The binder covers a largely nonpolar surface of 3-hydroxyacyl-ACP dehydratase from unclassified Flavobacteriales, where short helical stretches and neighbouring loops present aliphatic and aromatic side chains, exposed backbone groups and a basic patch.

Target sequence: MLINDFFTISDVNNEEGTIEAKIQLNASHQIFEGHFPENPITPGVVQIQIVKEIIESVLERTCLLKEMGRCKFMAILNPNENKEINIVLKHSIEDDILKISAQGSSIDKSVTFFKFNAKYA

Starting nanobody (VHH) sequence: EVQLVESGGGLVQPGGSLRLSCAASGGTFIIFIMGWFRQAPGKEREFVAAIFLDSGAAAYADSVKGRFTISADNSKNTAYLQMNSLKPEDTAVYYCAKEGFFKWADWGQGTLVTVSS

Predicted complex (target, then binder):
Amino acid sequence: MLINDFFTISDVNNEEGTIEAKIQLNASHQIFEGHFPENPITPGVVQIQIVKEIIESVLERTCLLKEMGRCKFMAILNPNENKEINIVLKHSIEDDILKISAQGSSIDKSVTFFKFNAKYA
Amino acid sequence: EVQLVESGGGLVQPGGSLRLSCAASGGTFIIFIMGWFRQAPGKEREFVAAIFLDSGAAAYADSVKGRFTISADNSKNTAYLQMNSLKPEDTAVYYCAKEGFFKWADWGQGTLVTVSS
């Protein structure tokens, strides 16, 4: 579990099917020991897990990943360069399936780190 | 499990060029990041470059910026390292790896690059 260990939610809003969150990253986390601390690169699988944990925290439900659409990582997320980032999640539920459109970006929104769509049961 | 196989190493004179390849195979898998590392005799393994296979977003160690270019063919789960303006200090065994949750994983066997006159 990465929440309150690798990242913390510093601000969050959930209105009209959109979660907008600011999260702070722990650049000193042991996960970066294996990713060479001078050049920390946040793994793609870690960014996907962050989104899942934000969803579970905000919507207060357990989420099982059922399907992932095209996942695009557009820029390297180095937590020394971006200690806080924006996460925007558009969410809806159809037939007990949670559909998510996720995007992560720099605070000034000049850089997009990732975009993906996913379905959770 | 995923197997990574490096190729393209060899002997080259200073100022020369080499292109390394790292191909992933084995089972069903999704790879987001592949990286290149190197280990010179008597030294610790060091980061060289990494790339997101889908977007081409890349990072480089300072020692190779401007001389090395990492690229990818996501349809083949393959990363390439174009090494230009090679120097004797680039002599090393070059390894590739893929991202893991806690560390780089599925390391290849390595390909030797020797830069000497």

Residues are numbered sequentially along each chain, not by an antibody scheme. All structures, and all gains, losses and unchanged outcomes, are computational estimates rather than measurements.

In the starting model, binder F32 in CDR1 rests against target G44, V45, I48, C71 and F73. In CDR2, F52 lies against target F73 and I76, and D54 forms a salt bridge with target R70. In CDR3, E99 hydrogen-bonds to the backbone of target G44 and V45, while F101, F102 and W104 supply aromatic contacts. Each step makes replacements in the running best, initially this nanobody.

## Step 1: I33M

I33M in CDR1 is predicted to boost binding and is carried forward. Isoleucine contacts target P43, whereas the longer, unbranched methionine reaches target I41. Binder W104 gains a hydrogen bond to target H35, and contact with target G44 passes from binder F32 to F52. The flexible side chain may let its neighbours settle more favorably.

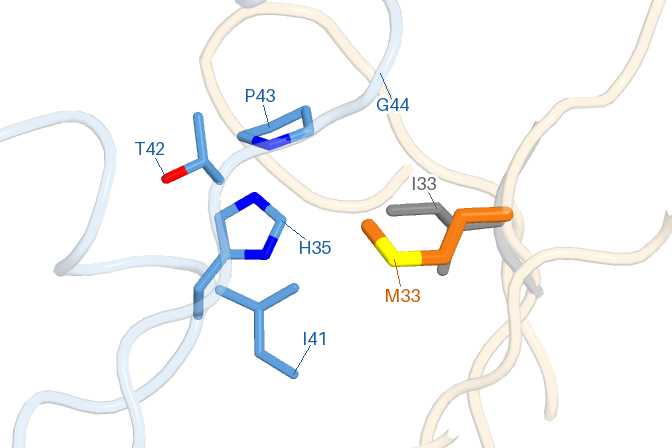
I33M, with the old side chain in gray, the new one in orange and target H35, I41, T42, P43 and G44 in blue. Throughout, dashed lines are the polar contacts of just the one model drawn; only those that persist from model to model count as bonds in the text.

## Step 2: A57N+E99Q

Together, A57N in CDR2 and E99Q in CDR3 are predicted to diminish binding sharply. In the running best, A57 fits against target A75, and E99 meets the backbone of target G44 and V45 at the start of a helix, a site that generally suits a negative charge. The variant cannot be placed reliably on the target. Lost charge or crowding could be responsible, but the replacements are not tested separately.

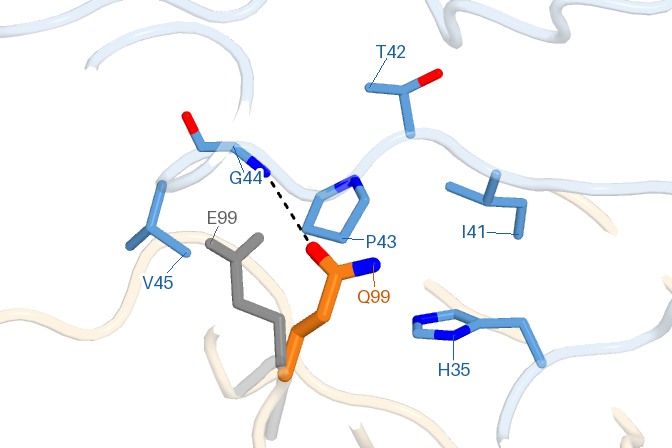
E99Q with target H35 and I41 through V45.

## Step 3: W104N

The CDR3 replacement W104N is predicted to diminish binding. Tryptophan lies against target H35 and hydrogen-bonds to it, while asparagine makes no lasting contact. Binder F37 and F102 pick up contact with that histidine, but binder F101 loses target L2, V45 and V46. The large ring therefore seems to help position the rest of CDR3.

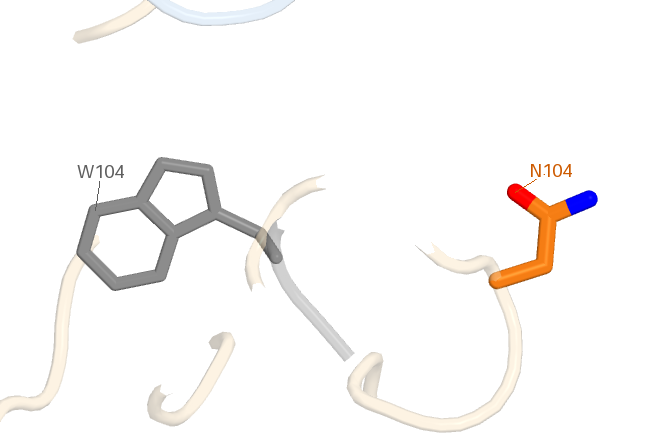
W104N, with the old binder superimposed on the new pose and no target residue near enough to draw.

## Step 4: S55L+F101W

Combining S55L in CDR2 with F101W in CDR3 leaves predicted binding about the same, and neither is kept. Leucine gives up the serine's hydrogen bond to the backbone of target F73 and only grazes target R70 and K72. Tryptophan covers target L2, V45, V46 and Q49, just as phenylalanine does. Both may be tolerated, although opposing effects could also cancel.

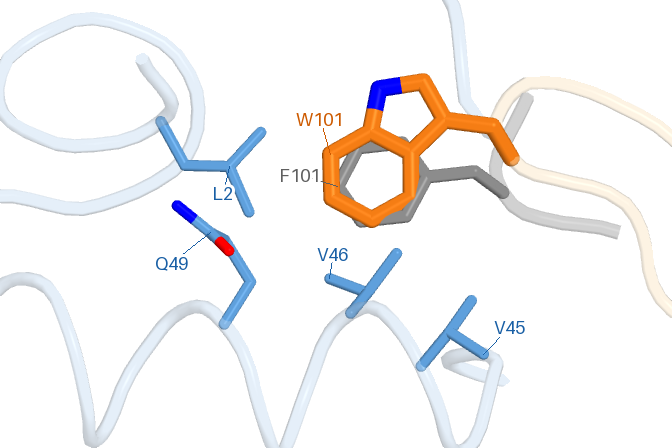
F101W with target L2, V45, V46 and Q49.

## Step 5: F52Y

Adding a hydroxyl through F52Y in CDR2 is predicted to diminish binding. The ring stays against target F73 and I76 but trades its contact with target G44 for hydrogen bonds to Q47 and the T42 backbone. These bonds may not repay the cost of stripping water from the hydroxyl and fitting it into the interface.

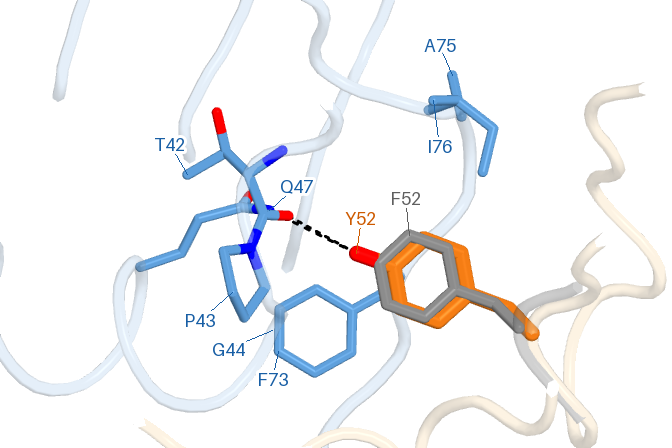
F52Y with target T42, G44, Q47, F73 and I76.

## Step 6: A58T

A58T, also in CDR2, is predicted to diminish binding. Alanine and threonine both merely brush target I76, so the contacts do not explain the result.

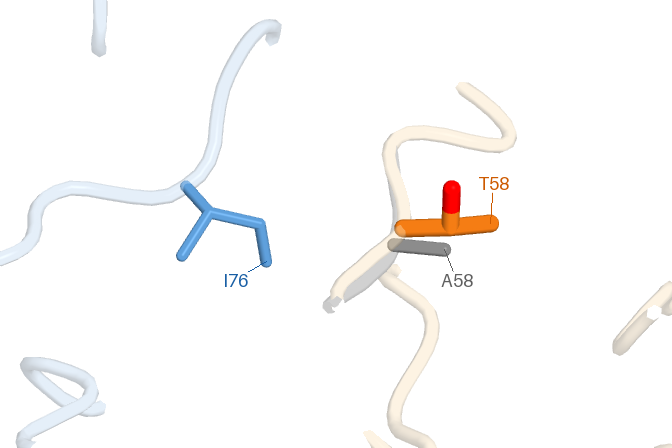
A58T beside target I76.

## Step 7: F52Y+S55L

The CDR2 pair F52Y+S55L is predicted to diminish binding. Tyrosine again exchanges target G44 for hydrogen bonds to T42 and Q47, and leucine replaces the serine's bond to target F73 with glancing contact at K72 and F73. Binder A57 gains a backbone-to-backbone hydrogen bond with target F73 and contact with target I76. The outcome resembles that of F52Y alone, suggesting that these gains do not offset the tyrosine.

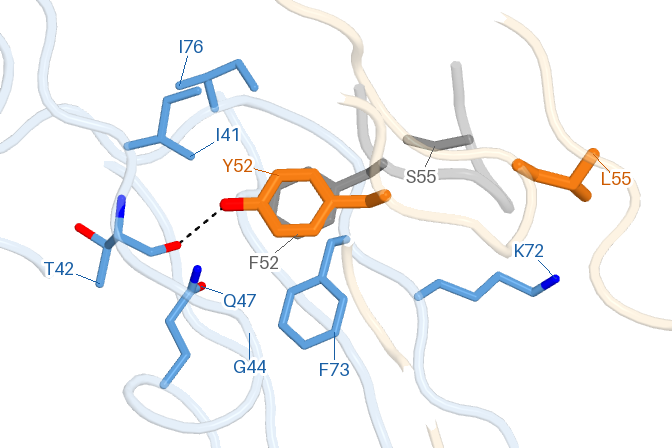
F52Y+S55L with target T42, G44, Q47, K72, F73 and I76.

## Step 8: F52L

F52L is predicted to diminish binding greatly. Leucine retains target F73 and I76 and adds A75, but no longer reaches G44. Although binder S55 gains target M74, binder A57, A59 and E99 lose their packing against target A75, I76 and V45, respectively. The flat phenyl ring appears to support the fit well beyond its own contacts.

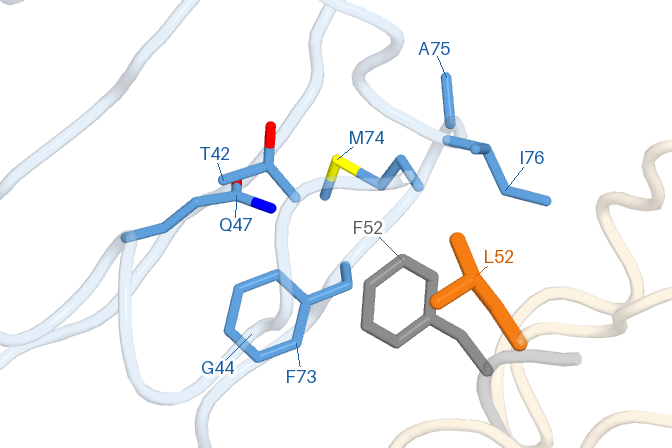
F52L with target G44 and F73 through I76.

## Step 9: G100D

In CDR3, G100D is predicted to diminish binding. Glycine lightly contacts target H35, P43 and V45, and aspartate skims only the latter two. Binder W104 loses its hydrogen bond to target H35, while binder F102 gains target L2. A charge without a partner near nonpolar residues may be costly, or the loop may need glycine's flexibility.

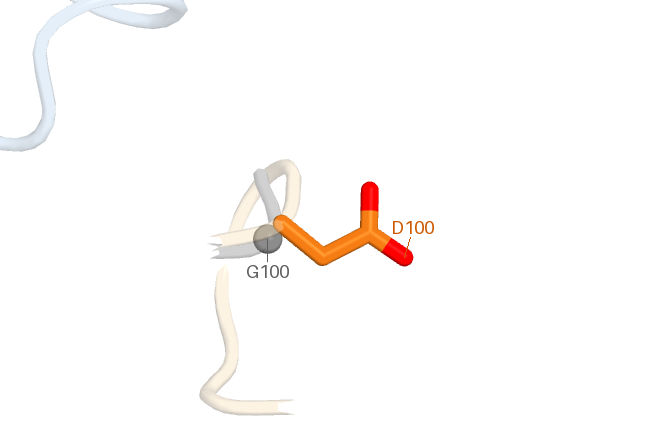
G100D, with no target residue close enough to show.

## Step 10: I30P+S55R

I30P in CDR1 and S55R in CDR2 are jointly predicted to boost binding, and they join I33M in the running best. Neither isoleucine nor proline at position 30 holds a stable contact with the target. Arginine forgoes the serine's bond to target F73 and only brushes target R70, but binder A57 now pairs its backbone with that of target F73 and contacts target I76. The benefit may be indirect, through a stiffer CDR1 or a better seated CDR2, and cannot be assigned to either replacement.

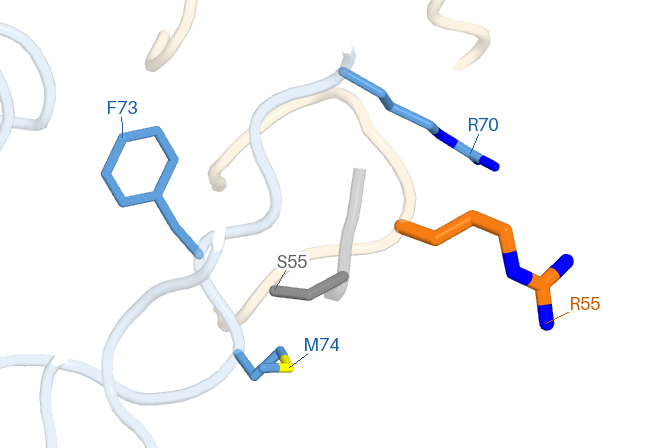
S55R with target R70, F73 and M74.

## Step 11: A57W

A57W in CDR2 is predicted to diminish binding severely. Alanine nestles against target A75 and I76 while its backbone bonds to target F73. With tryptophan, no dependable bound arrangement emerges. The close approach of the two backbones probably leaves too little room for a bulky ring.

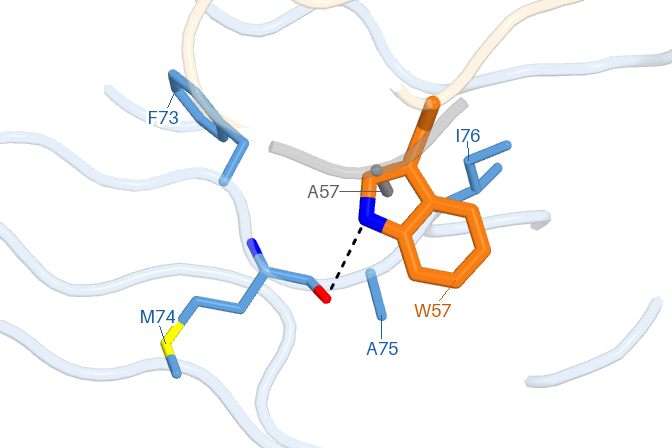
A57W with target F73, M74, A75 and I76.

## Step 12: G56L+F101W

Pairing G56L in CDR2 with F101W in CDR3 is predicted to diminish binding by a wide margin. Glycine scarcely meets target F73, whereas leucine lies against target K72 and M74. Tryptophan keeps the phenylalanine's partners. The salt bridge from binder D54 to target R70 disappears, as do the backbone hydrogen bonds from binder A57 to target F73 and binder G100 to target H35. Because F101W belongs to a neutral pair in step 4, distortion of CDR2 by leucine is the likelier cause, though it is not isolated.

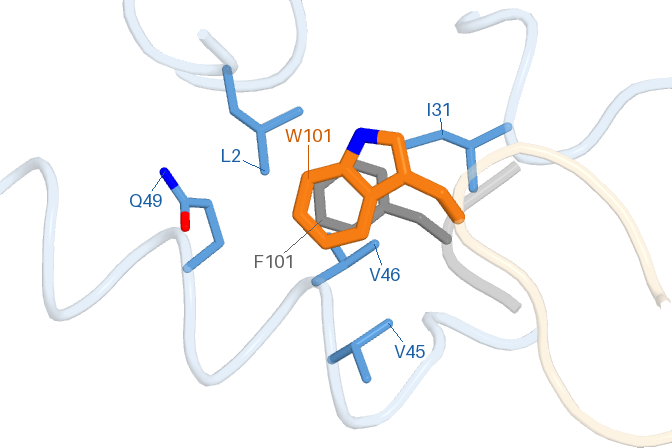
F101W with target L2, I31, V45, V46 and Q49.

## Step 13: K103R

Predicted binding is essentially unchanged by K103R in CDR3, so lysine stays. Lysine has a backbone hydrogen bond with target H35, while arginine makes only faint contact with target G34 and H35. Both are long and positively charged, and neither side chain appears to contribute much.

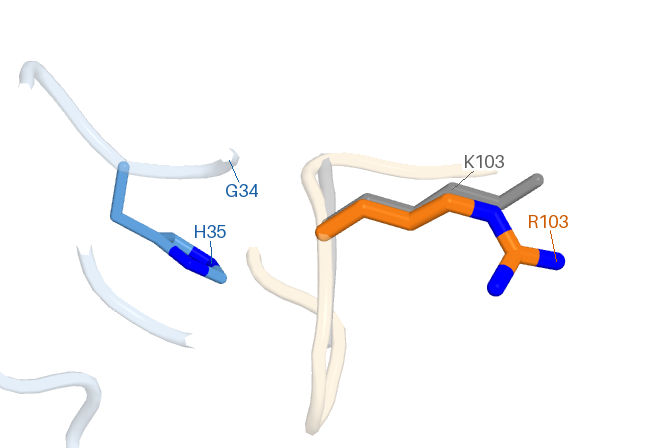
K103R beside target G34 and H35.

## Step 14: R55H+F101Y

R55H+F101Y, spanning CDR2 and CDR3, is predicted to diminish binding. Histidine rests on target M74 in place of the arginine's light contact with target R70. Tyrosine keeps target L2, V46 and Q49 but loses V45. The backbone hydrogen bonds from binder A57 to target F73 and binder G100 to target H35 are also lost. Either a shifted CDR2 or a more polar ring on a mostly nonpolar patch could account for the result.

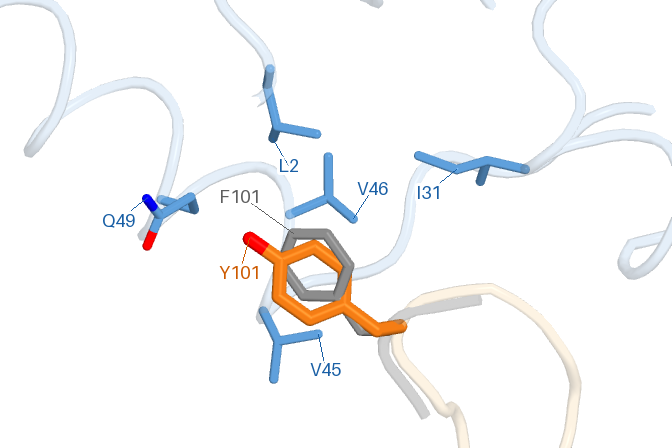
F101Y with target L2, I31, V45, V46 and Q49.

## Step 15: F52W

Enlarging the CDR2 ring through F52W is predicted to diminish binding. Tryptophan keeps target G44, F73 and I76 and adds A75, with a hydrogen bond to its backbone, while binder F32 regains target G44. However, binder A57 loses its bond to target F73 and its contact with target I76, and binder E99 loses its packing against target V45. The larger ring seems to gain contacts at its neighbours' expense.

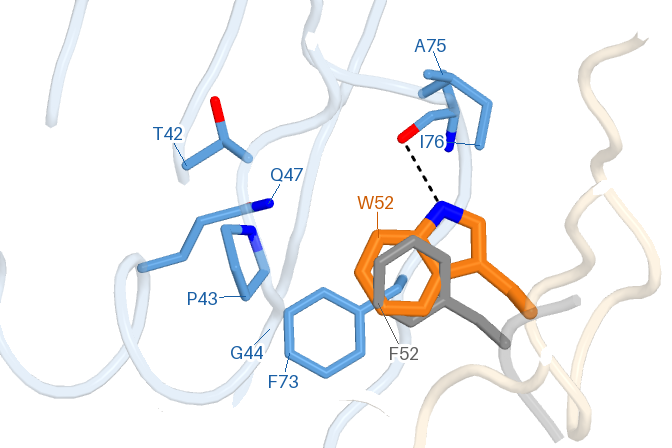
F52W with target G44, F73, A75 and I76.

## Step 16: F101V

F101V in CDR3 is predicted to diminish binding. Phenylalanine spans target L2, V45, V46 and Q49, whereas valine only skims target I31, P43, V45 and V46. Binder G100 also loses its backbone hydrogen bond with target H35. Valine is probably too short to cover this patch.

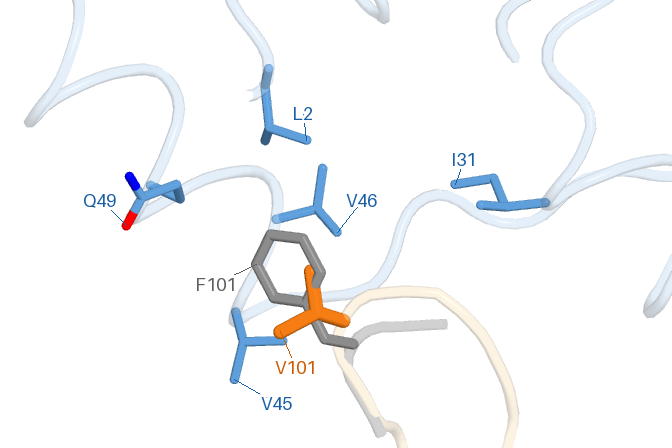
F101V with target L2, I31, V45, V46 and Q49.

## Step 17: F52Y

With I30P+S55R now present, F52Y is again predicted to diminish binding. Tyrosine retains target F73 and I76, bonds to Q47 and the T42 backbone, and loses G44. The recurrence suggests that the penalty is local to this site.

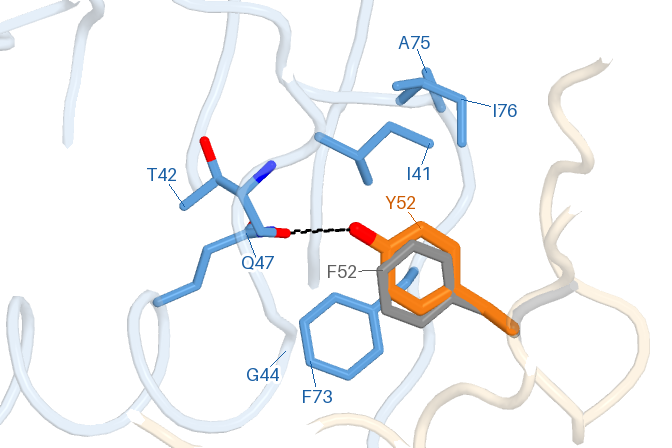
F52Y with target I41, T42, G44, Q47, F73 and I76.

## The best design and what the target favors

The best design overall carries I30P+I33M+S55R. Its interface is modelled with confidence, and the replacements together are predicted to boost binding greatly over the start.

Final sequence: EVQLVESGGGLVQPGGSLRLSCAASGGTFPIFMMGWFRQAPGKEREFVAAIFLDRGAAAYADSVKGRFTISADNSKNTAYLQMNSLKPEDTAVYYCAKEGFFKWADWGQGTLVTVSS

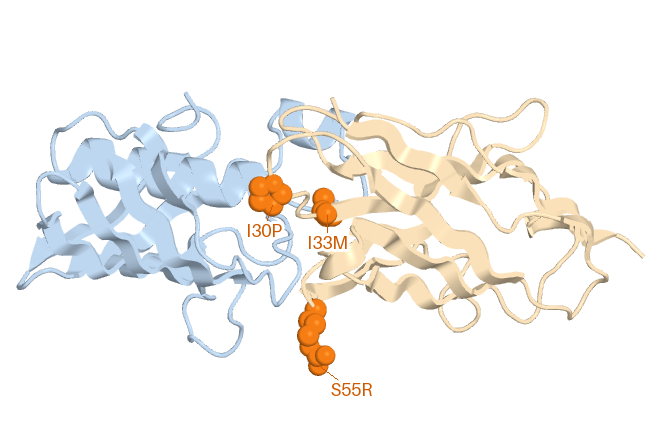
The final complex, with the target in pale blue, the binder in pale orange and the side chains changed by I30P+I33M+S55R as orange spheres.

The predictions favor a binder that covers the nonpolar surface with well-fitted aromatic rings: F32 and F52 around target F73, F101 on target L2, V45 and V46, and W104 on target H35. Binder position 52 does best with phenylalanine, ahead of leucine, tyrosine and tryptophan. Polar anchors come from binder E99 at the backbone of target G44 and V45 and binder D54 at target R70, although these two, like F32, are never replaced alone.

Around this core, the predictions favor methionine at binder position 33, proline at 30 together with arginine at 55, and small residues at 56, 57, 58 and 100. They disfavor bulk where CDR2 approaches the target backbone, aspartate at 100, and loss of the rings at 52, 101 or 104. On this surface, extra hydrogen bonds bring no expected gain in binding when they come at the cost of the existing fit.